The target was the immunity protein Imm1 from Actinosynnema, or possibly one domain of it: MVTRLRISHQRGKPILAASVAELDAAIDLISGDSARQECPSMVEITIEEDPYGHAYIDAGIGVEQGFVHLNGPDTYRTTVGDPNAAGTVLYDCCGNGEDVPAREEVPLATVHAVLAAFLAHDGLIPDDHPDLHLSPTG

The starting design was a 93-residue minibinder: MSREEFDEIVDEVIEEVGIDDNFDADSPVGQRFYYVLARRMVENLGASPELIGKGALLLRDYLKKYHIKNPKLLVSLLQYVGRKVYREIKAMA

A model of the two together, with the target as the first chain:
Amino acid sequence: MVTRLRISHQRGKPILAASVAELDAAIDLISGDSARQECPSMVEITIEEDPYGHAYIDAGIGVEQGFVHLNGPDTYRTTVGDPNAAGTVLYDCCGNGEDVPAREEVPLATVHAVLAAFLAHDGLIPDDHPDLHLSPTG
Amino acid sequence: MSREEFDEIVDEVIEEVGIDDNFDADSPVGQRFYYVLARRMVENLGASPELIGKGALLLRDYLKKYHIKNPKLLVSLLQYVGRKVYREIKAMA
């Protein structure tokens, strides 16, 4: 069975990605859109074959930086860049702004790597993935 | 249930409650939206009615995070928030 990611970009048809190459192309497309916007885009990423399963991603995809929220049934993991960064960064979620903790922003290459791991593990990224950290509730 | 089927439930609740471009998440219209949508989710999942209150609070709390800039895209935001809460209620069920 081939896992496909469904990437729900805010204003268009969802993008399906079944390979790392397709996933990277989708991220580049969204990053390009972010470059033309007041603030970078945030997208929802699910397993197409099980869209209401236990894990899904909210991802920020900017020009040079982004973030990942991995939403599991019992755990919530995020990327962490500078753990001492204060404040928030605004991301565009469905045409509306969401404040995201600045400490969660990482280089876009890290976003690529985490999303590739999500695909490769059928949404079950190992607990010890180096770029994802348990996050206290807000 | 497919994403399209869930988004249609959200569309139906939006119409039932009468949400328009003047939506305010803290208004009586907003509170009615959270309750009605949470009830539809719980019914769809066959889950305990006691989860309706939890679902409504989750919908409100998620939606309050957003700075609504583009009311023409409000439906997409409500659908997105709805899907997040549906997954959380499903996990509780």

The site combined target strands, bearing Arg6, Glu44, Tyr56 and Asp58, with loops bearing Arg11, Tyr52 and Cys94. The binder met it through helix 1, helix 4 and the loop preceding helix 4. All structures and binding outcomes here were computed, not measured. Mutations always refer to the binder, and each variant was compared with the template, the best design up to that point.

## Variant 1: Leu73 and Arg87

The first variant combined p.Leu73Met and p.Arg87Leu in helix 4. Leu73 had packed against target Arg11, Cys94 and Gly95. Arg87 had formed a salt bridge with target Glu44, hydrogen-bonded to the Pro51 backbone and rested against Tyr52 and Tyr56.

The pair was predicted to be deleterious, and no reliable binding mode emerged. Leucine lacks arginine's charge and side-chain hydrogen-bond donors, a plausible cause.

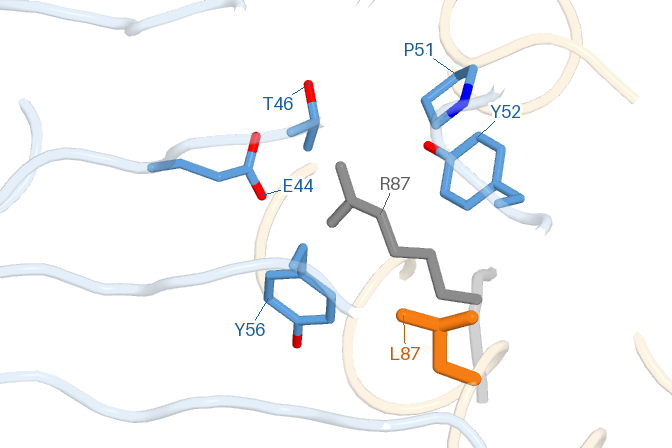
p.Arg87Leu near target Glu44, Pro51, Tyr52 and Tyr56, with the old side chain gray, the new one orange and target residues blue. Dashes in these pictures mark polar contacts in a single prediction; only those that persist from model to model count as bonds in the text.

## Variant 2: Leu73 and Arg87

The same side chains, with the same contacts, were replaced through p.Leu73Val and p.Arg87Tyr.

This variant ranked lower and could not be placed confidently. Tyrosine can pack against aromatic rings but offers target Glu44 no positive charge, which may have mattered.

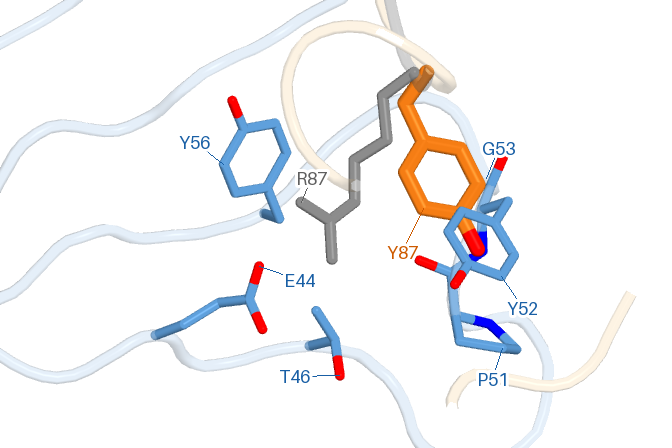
p.Arg87Tyr, laid onto the earlier design's pose, near target Glu44, Tyr52 and Tyr56.

## Variant 3: Tyr80 and Arg87

Here p.Arg87Tyr, replacing the partner of target Glu44, accompanied p.Tyr80Met. Tyr80 had packed against target Glu44, Cys93 and Cys94 and hydrogen-bonded to Asp58.

Affinity was expected to fall, and the docking was uncertain. Methionine has neither ring nor hydroxyl, so the variant probably gave up polar anchors at both positions.

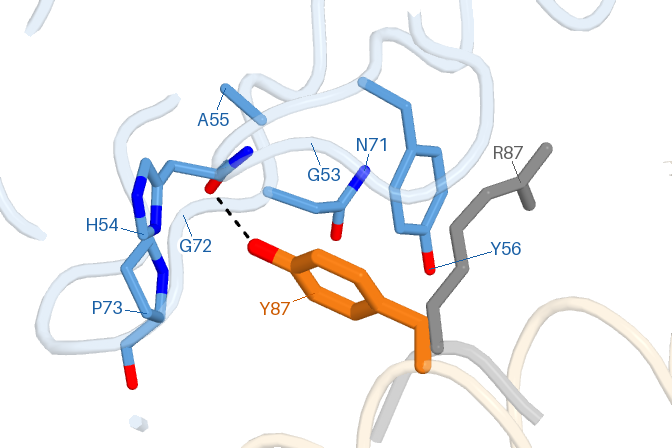
p.Arg87Tyr with target Gly53, His54, Tyr56 and Pro73.

## Variant 4: Tyr80 and Ala91

The mutation p.Tyr80Asn removed the ring lying against target Cys93 and Cys94, while p.Ala91Met changed a residue with no consistent target contact.

The prediction was deleterious, with no dependable pose. Asparagine may be too short to supply both the packing and the bond to target Asp58, although an effect of Met91 could not be excluded.

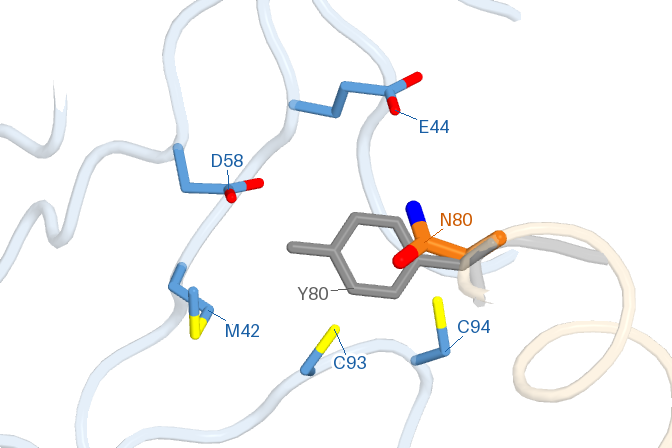
p.Tyr80Asn near target Glu44, Asp58, Cys93 and Cys94.

## Variant 5: Lys69 and Leu73

This variant carried p.Lys69Val and p.Leu73Ala. Lys69, in the loop, had made a backbone hydrogen bond to target Asn96, and Leu73 had touched Arg11, Cys94 and Gly95.

The changes were predicted to be roughly neutral and were not kept. Val69 only grazed target Gly95 and Asn96, while Ala73 packed against Gly95. Leucine's bulk seemed dispensable, pointing to Arg87 as the likelier loss in variants 1 and 2.

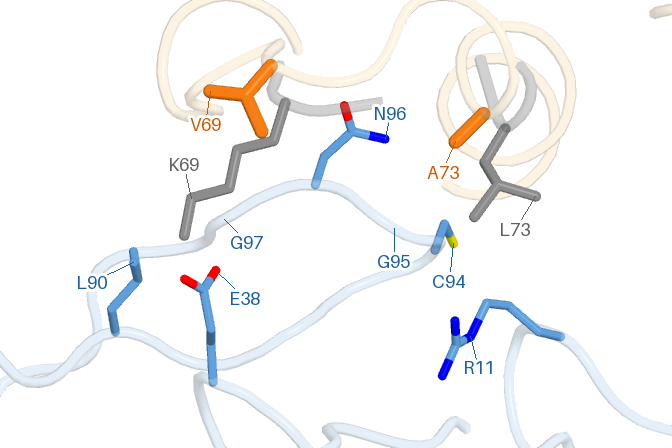
p.Leu73Ala and p.Lys69Val near target Arg11, Cys94, Gly95 and Asn96.

## Variant 6: Tyr80 and Arg83

Next came p.Tyr80Arg and p.Arg83Ile. Tyr80 had hydrogen-bonded to target Asp58, and Arg83, one helical turn away, had formed a salt bridge with Glu44.

The variant ranked below the template, its position unresolved. Arginine at 80 might suit the nearby acids, but evidently did not compensate for removing both the ring and the charge at 83.

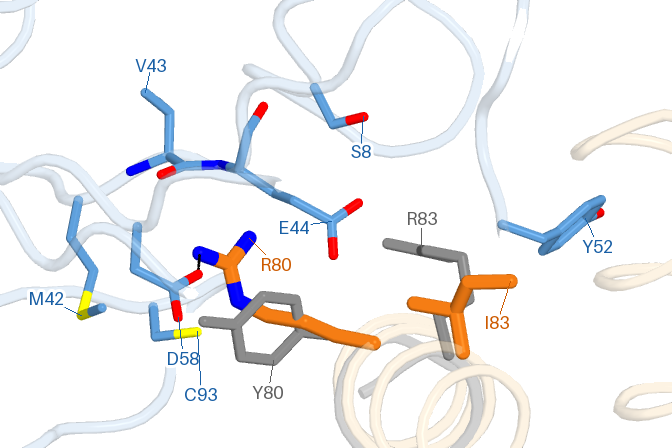
p.Tyr80Arg and p.Arg83Ile near target Glu44, Tyr52, Asp58 and Cys93.

## Variant 7: Ile68 and Lys90

The mutations were p.Ile68Leu and p.Lys90Glu. Ile68 had only brushed target Asn96, whereas Lys90 had packed against Tyr52 and hydrogen-bonded to its backbone.

Together they were expected to reduce affinity, and no convincing complex formed. The charge reversal was the stronger suspect, because glutamate cannot replace lysine as a donor to a backbone carbonyl.

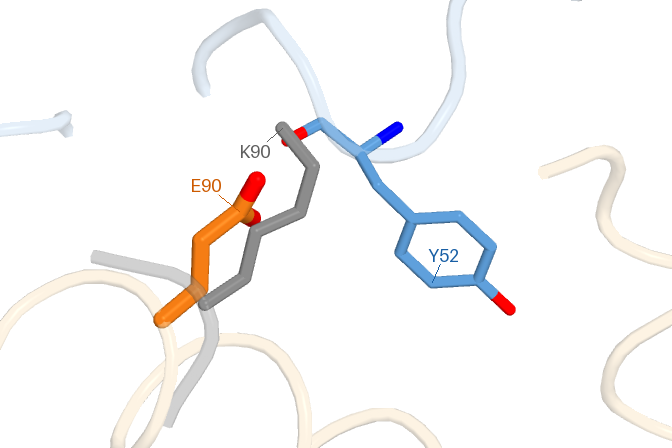
p.Lys90Glu beside target Tyr52.

## Variant 8: Tyr66 and Arg83

In this variant p.Tyr66Phe joined p.Arg83Pro. Tyr66 had packed against target Cys93 and Glu98 and hydrogen-bonded to the latter, while Arg83 had paired with Glu44.

A deleterious effect was predicted, without a trustworthy pose. Phenylalanine lacks the hydroxyl, and proline both removes a charge and tends to disrupt helices, so either could have contributed.

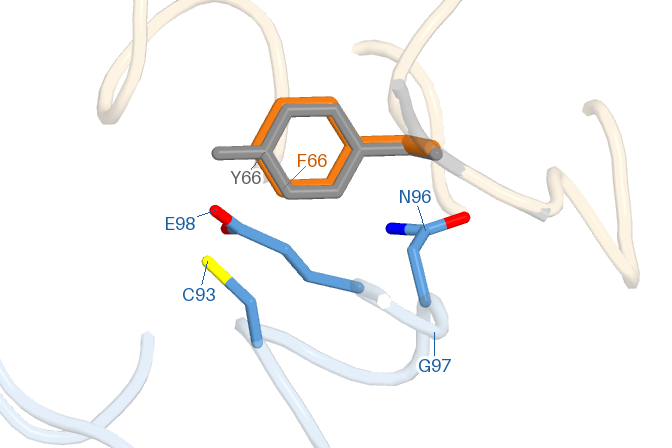
p.Tyr66Phe near target Cys93, Asn96 and Glu98.

## Variant 9: Glu4 and Leu77

The mutation p.Glu4Ala replaced a helix 1 residue salt-bridged to target Arg6, and p.Leu77Gln replaced one packed against target Asn96.

The design ranked lower and found no well-defined placement. The missing charge pair was one possible cause. Another was putting a polar amide where a hydrophobic side chain had sat.

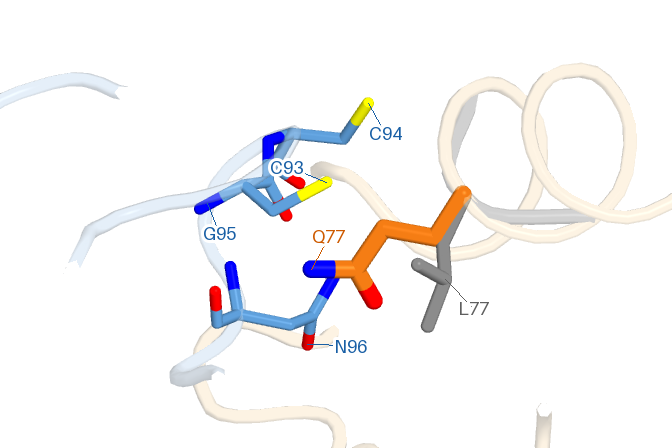
p.Leu77Gln, laid onto the earlier design's pose, near target Cys94 and Asn96.

## Variant 10: Met1 and Phe6

Both p.Met1Leu and p.Phe6Ile lay near target Tyr52, which binder Met1 had touched lightly and binder Phe6 had packed against.

Predicted affinity dropped, and the binding mode became uncertain. Both replacements were hydrophobic, suggesting that shape, perhaps the flat ring of Phe6, also mattered.

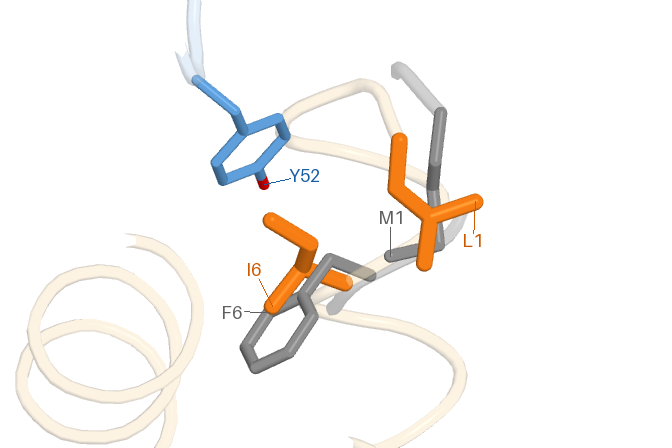
p.Met1Leu and p.Phe6Ile, laid onto the earlier design's pose, beside target Tyr52.

## Variant 11: Arg3 and His67

This variant paired p.Arg3His with p.His67Asp. Arg3 had hydrogen-bonded to target Ser8 while lying close to the similarly charged Arg6. His67 had packed against and hydrogen-bonded to target Gly97, backbone to backbone, and Asp99.

The pair was predicted to be beneficial and became the template. His3 packed against target Arg6, while Asp67 barely reached Asn96. Binder Met1 now packed against target Tyr52, and Tyr66 shifted its packing from Glu98 to Asn96. Binder Leu73 and Leu77 lost target Gly95 and Asn96, respectively. Relief of repulsion by the largely neutral histidine was a plausible explanation, though neither mutation was tested alone.

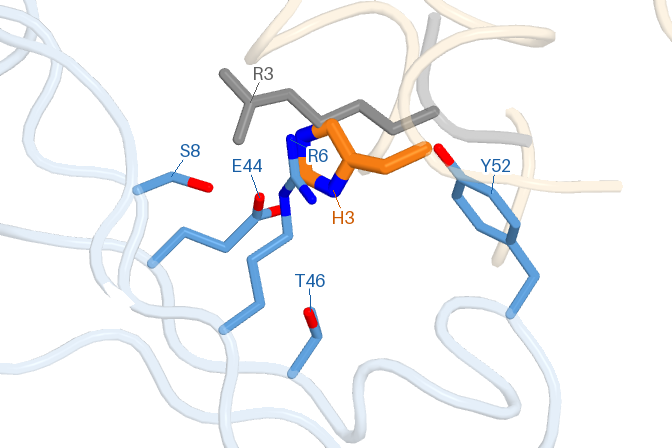
p.Arg3His near target Arg6, Ser8 and Tyr52.

## Variant 12: Leu73 and Leu77

The mutations p.Leu73Phe and p.Leu77Ser altered leucines that, in the new template, both packed against target Cys94.

This combination ranked lower. Phe73 touched target Cys94 and Gly95, and Ser77 hydrogen-bonded to Asn96 and the Cys94 backbone, but binder Ser76 lost its packing against Cys94. The new bonds may not have repaid the loss of hydrophobic bulk at 77, consistent with variant 9.

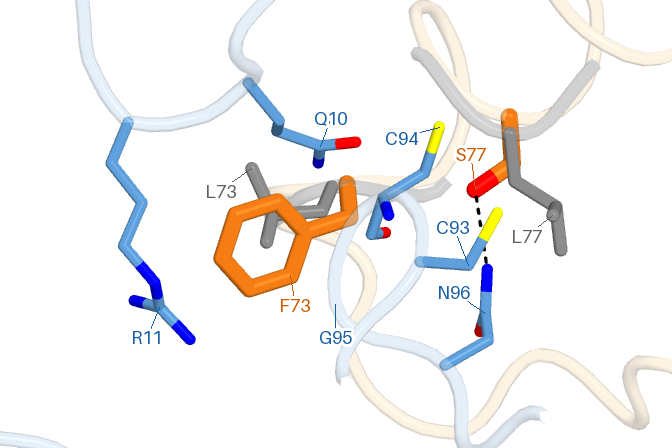
p.Leu73Phe and p.Leu77Ser near target Cys94, Gly95 and Asn96.

## Variant 13: Ser2 and Ile68

Two loop positions changed through p.Ser2Thr and p.Ile68His. Ser2 had grazed target Pro51 and Tyr52, and Ile68 had grazed Asn96.

They were expected to enhance affinity, and both were carried forward. Thr2 kept the same faint contacts, while His68 gained a backbone hydrogen bond to target Asn96. Histidine may have helped indirectly by settling the loop, though a contribution from Thr2 remained possible.

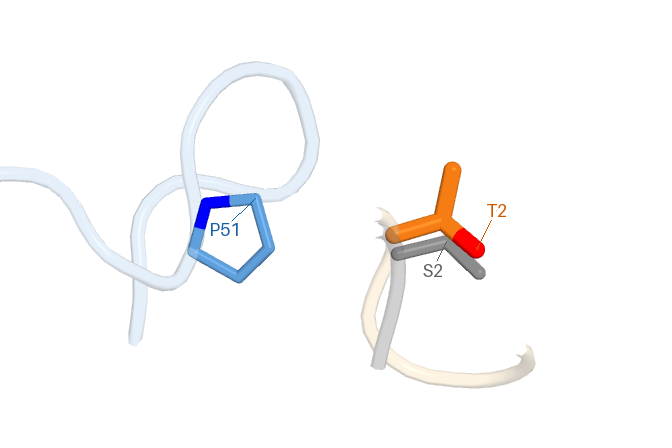
p.Ser2Thr beside target Pro51.

## Variant 14: His3 and Arg83

Here p.His3Met was combined with p.Arg83Lys. His3 had packed against target Arg6, while Arg83 had bridged to Glu44 and packed against Tyr52.

The variant ranked far lower and lacked a credible pose. Lysine preserved the charge, but not arginine's flat guanidinium group, which may suit an acid beside an aromatic ring. Losing the histidine could equally have been responsible.

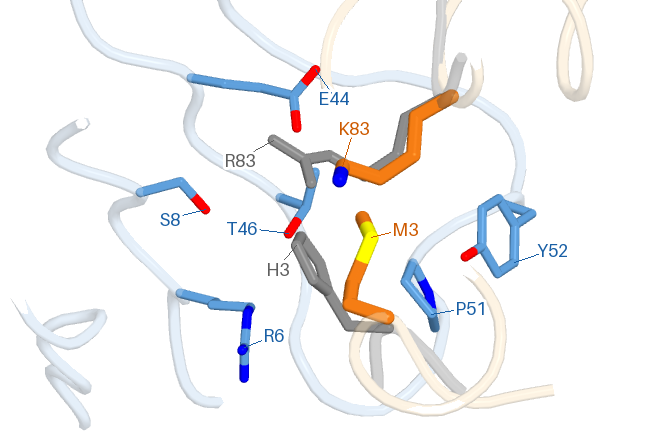
p.His3Met and p.Arg83Lys near target Arg6, Glu44 and Tyr52.

## Variant 15: Gly30, Leu73, Ser76 and Gln79

This variant introduced p.Gly30Ala in helix 2 and p.Leu73His, p.Ser76Glu and p.Gln79Glu in helix 4. Leu73 and Ser76 had packed against target Cys94, whereas Gly30 and Gln79 had no persistent target contact.

The set ranked higher and became the template. His73 packed against target Cys94 and Gly95, Glu76 against Arg11 and Cys94, and Glu79 against Arg11, with which it formed a salt bridge. Ala30 stayed out of contact. Binder Asp11 also bridged to target Arg11 and His3 hydrogen-bonded to target Arg6, while binder Asn70 lost Gly95. Surrounding Arg11 with acids probably helped, but no single mutation could be credited.

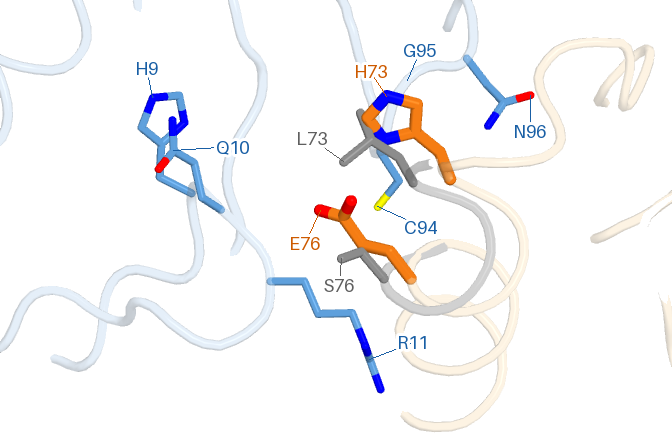
p.Leu73His and p.Ser76Glu near target Arg11, Cys94 and Gly95.

## Variant 16: Met1, Phe6, Glu76 and Glu79

The mutations were p.Met1Arg, p.Phe6Leu, p.Glu76Gln and p.Glu79Asp. Met1 and Phe6 had packed against target Tyr52. Glu76 had touched target Arg11 and Cys94, and Glu79 had packed against and bridged to Arg11.

The set was predicted to be strongly deleterious. Arg1 barely met target Pro51 and Tyr52, while Leu6 and Gln76 kept their predecessors' contacts. Asp79 retained the salt bridge without the packing. Binder Leu77 and Arg83 lost packing against target Cys94 and Glu44, respectively. Binder His3 gained contacts with target Pro51 and Tyr52, and Glu4 escaped the like charge of Glu48. Looser packing and less negative charge near target Arg11 may have outweighed those gains.

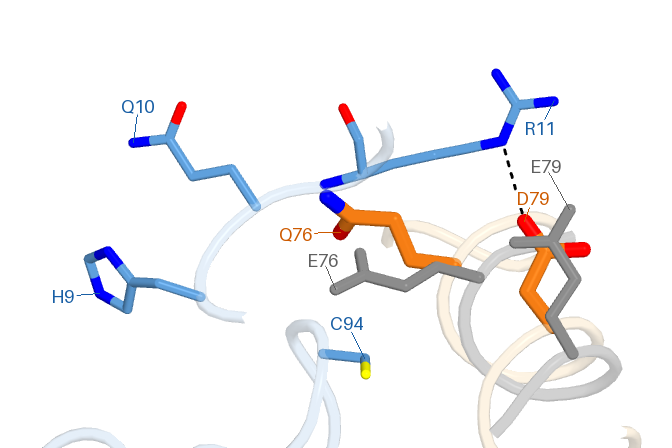
p.Glu76Gln and p.Glu79Asp near target Arg11 and Cys94.

## The resulting design

The best design was variant 15, which also inherited the mutations of variants 11 and 13. It ranked far above the start and had a confidently predicted interface.

Its sequence was: MTHEEFDEIVDEVIEEVGIDDNFDADSPVAQRFYYVLARRMVENLGASPELIGKGALLLRDYLKKYDHKNPKHLVELLEYVGRKVYREIKAMA

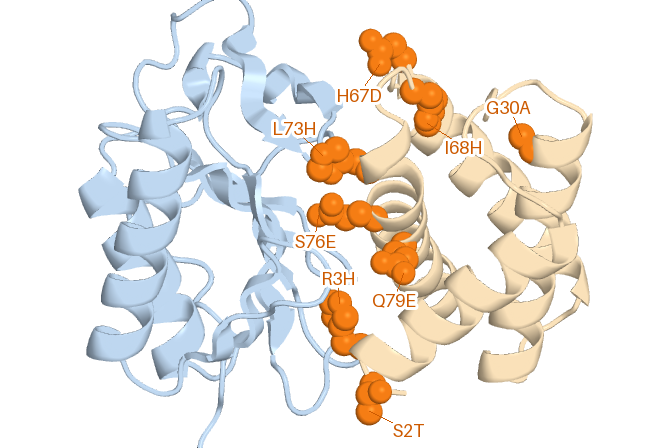
The final complex, with the target pale blue, the binder pale orange and side chains differing from the start as orange spheres.

## What the target wanted

The predictions favored a helix 4 presenting Arg83 and Arg87 to target Glu44, and Tyr80 and Lys84 to target Asp58. They also favored enclosing target Tyr52 with binder Met1, Phe6, Tyr86, Lys90 and those arginines. Near target Arg11, the preferred design carried glutamates at 76 and 79 alongside binder Asp11. Near target Arg6, it carried histidine at 3 and glutamate at 4. Hydrophobic Leu77 covered target Cys94, and binder Tyr66 hydrogen-bonded to target Glu98, while position 73 accepted alanine or histidine.

Because mutations always came in groups, these preferences remained inferences, and Lys84 and Tyr86 were never varied. The predictions argued against replacing Tyr80, Phe6 or either helix 4 arginine, even with lysine at 83. They also disfavored an acid at 90, a polar residue at 77, a positive charge facing target Arg6, and neutralizing or shortening the glutamates beside target Arg11.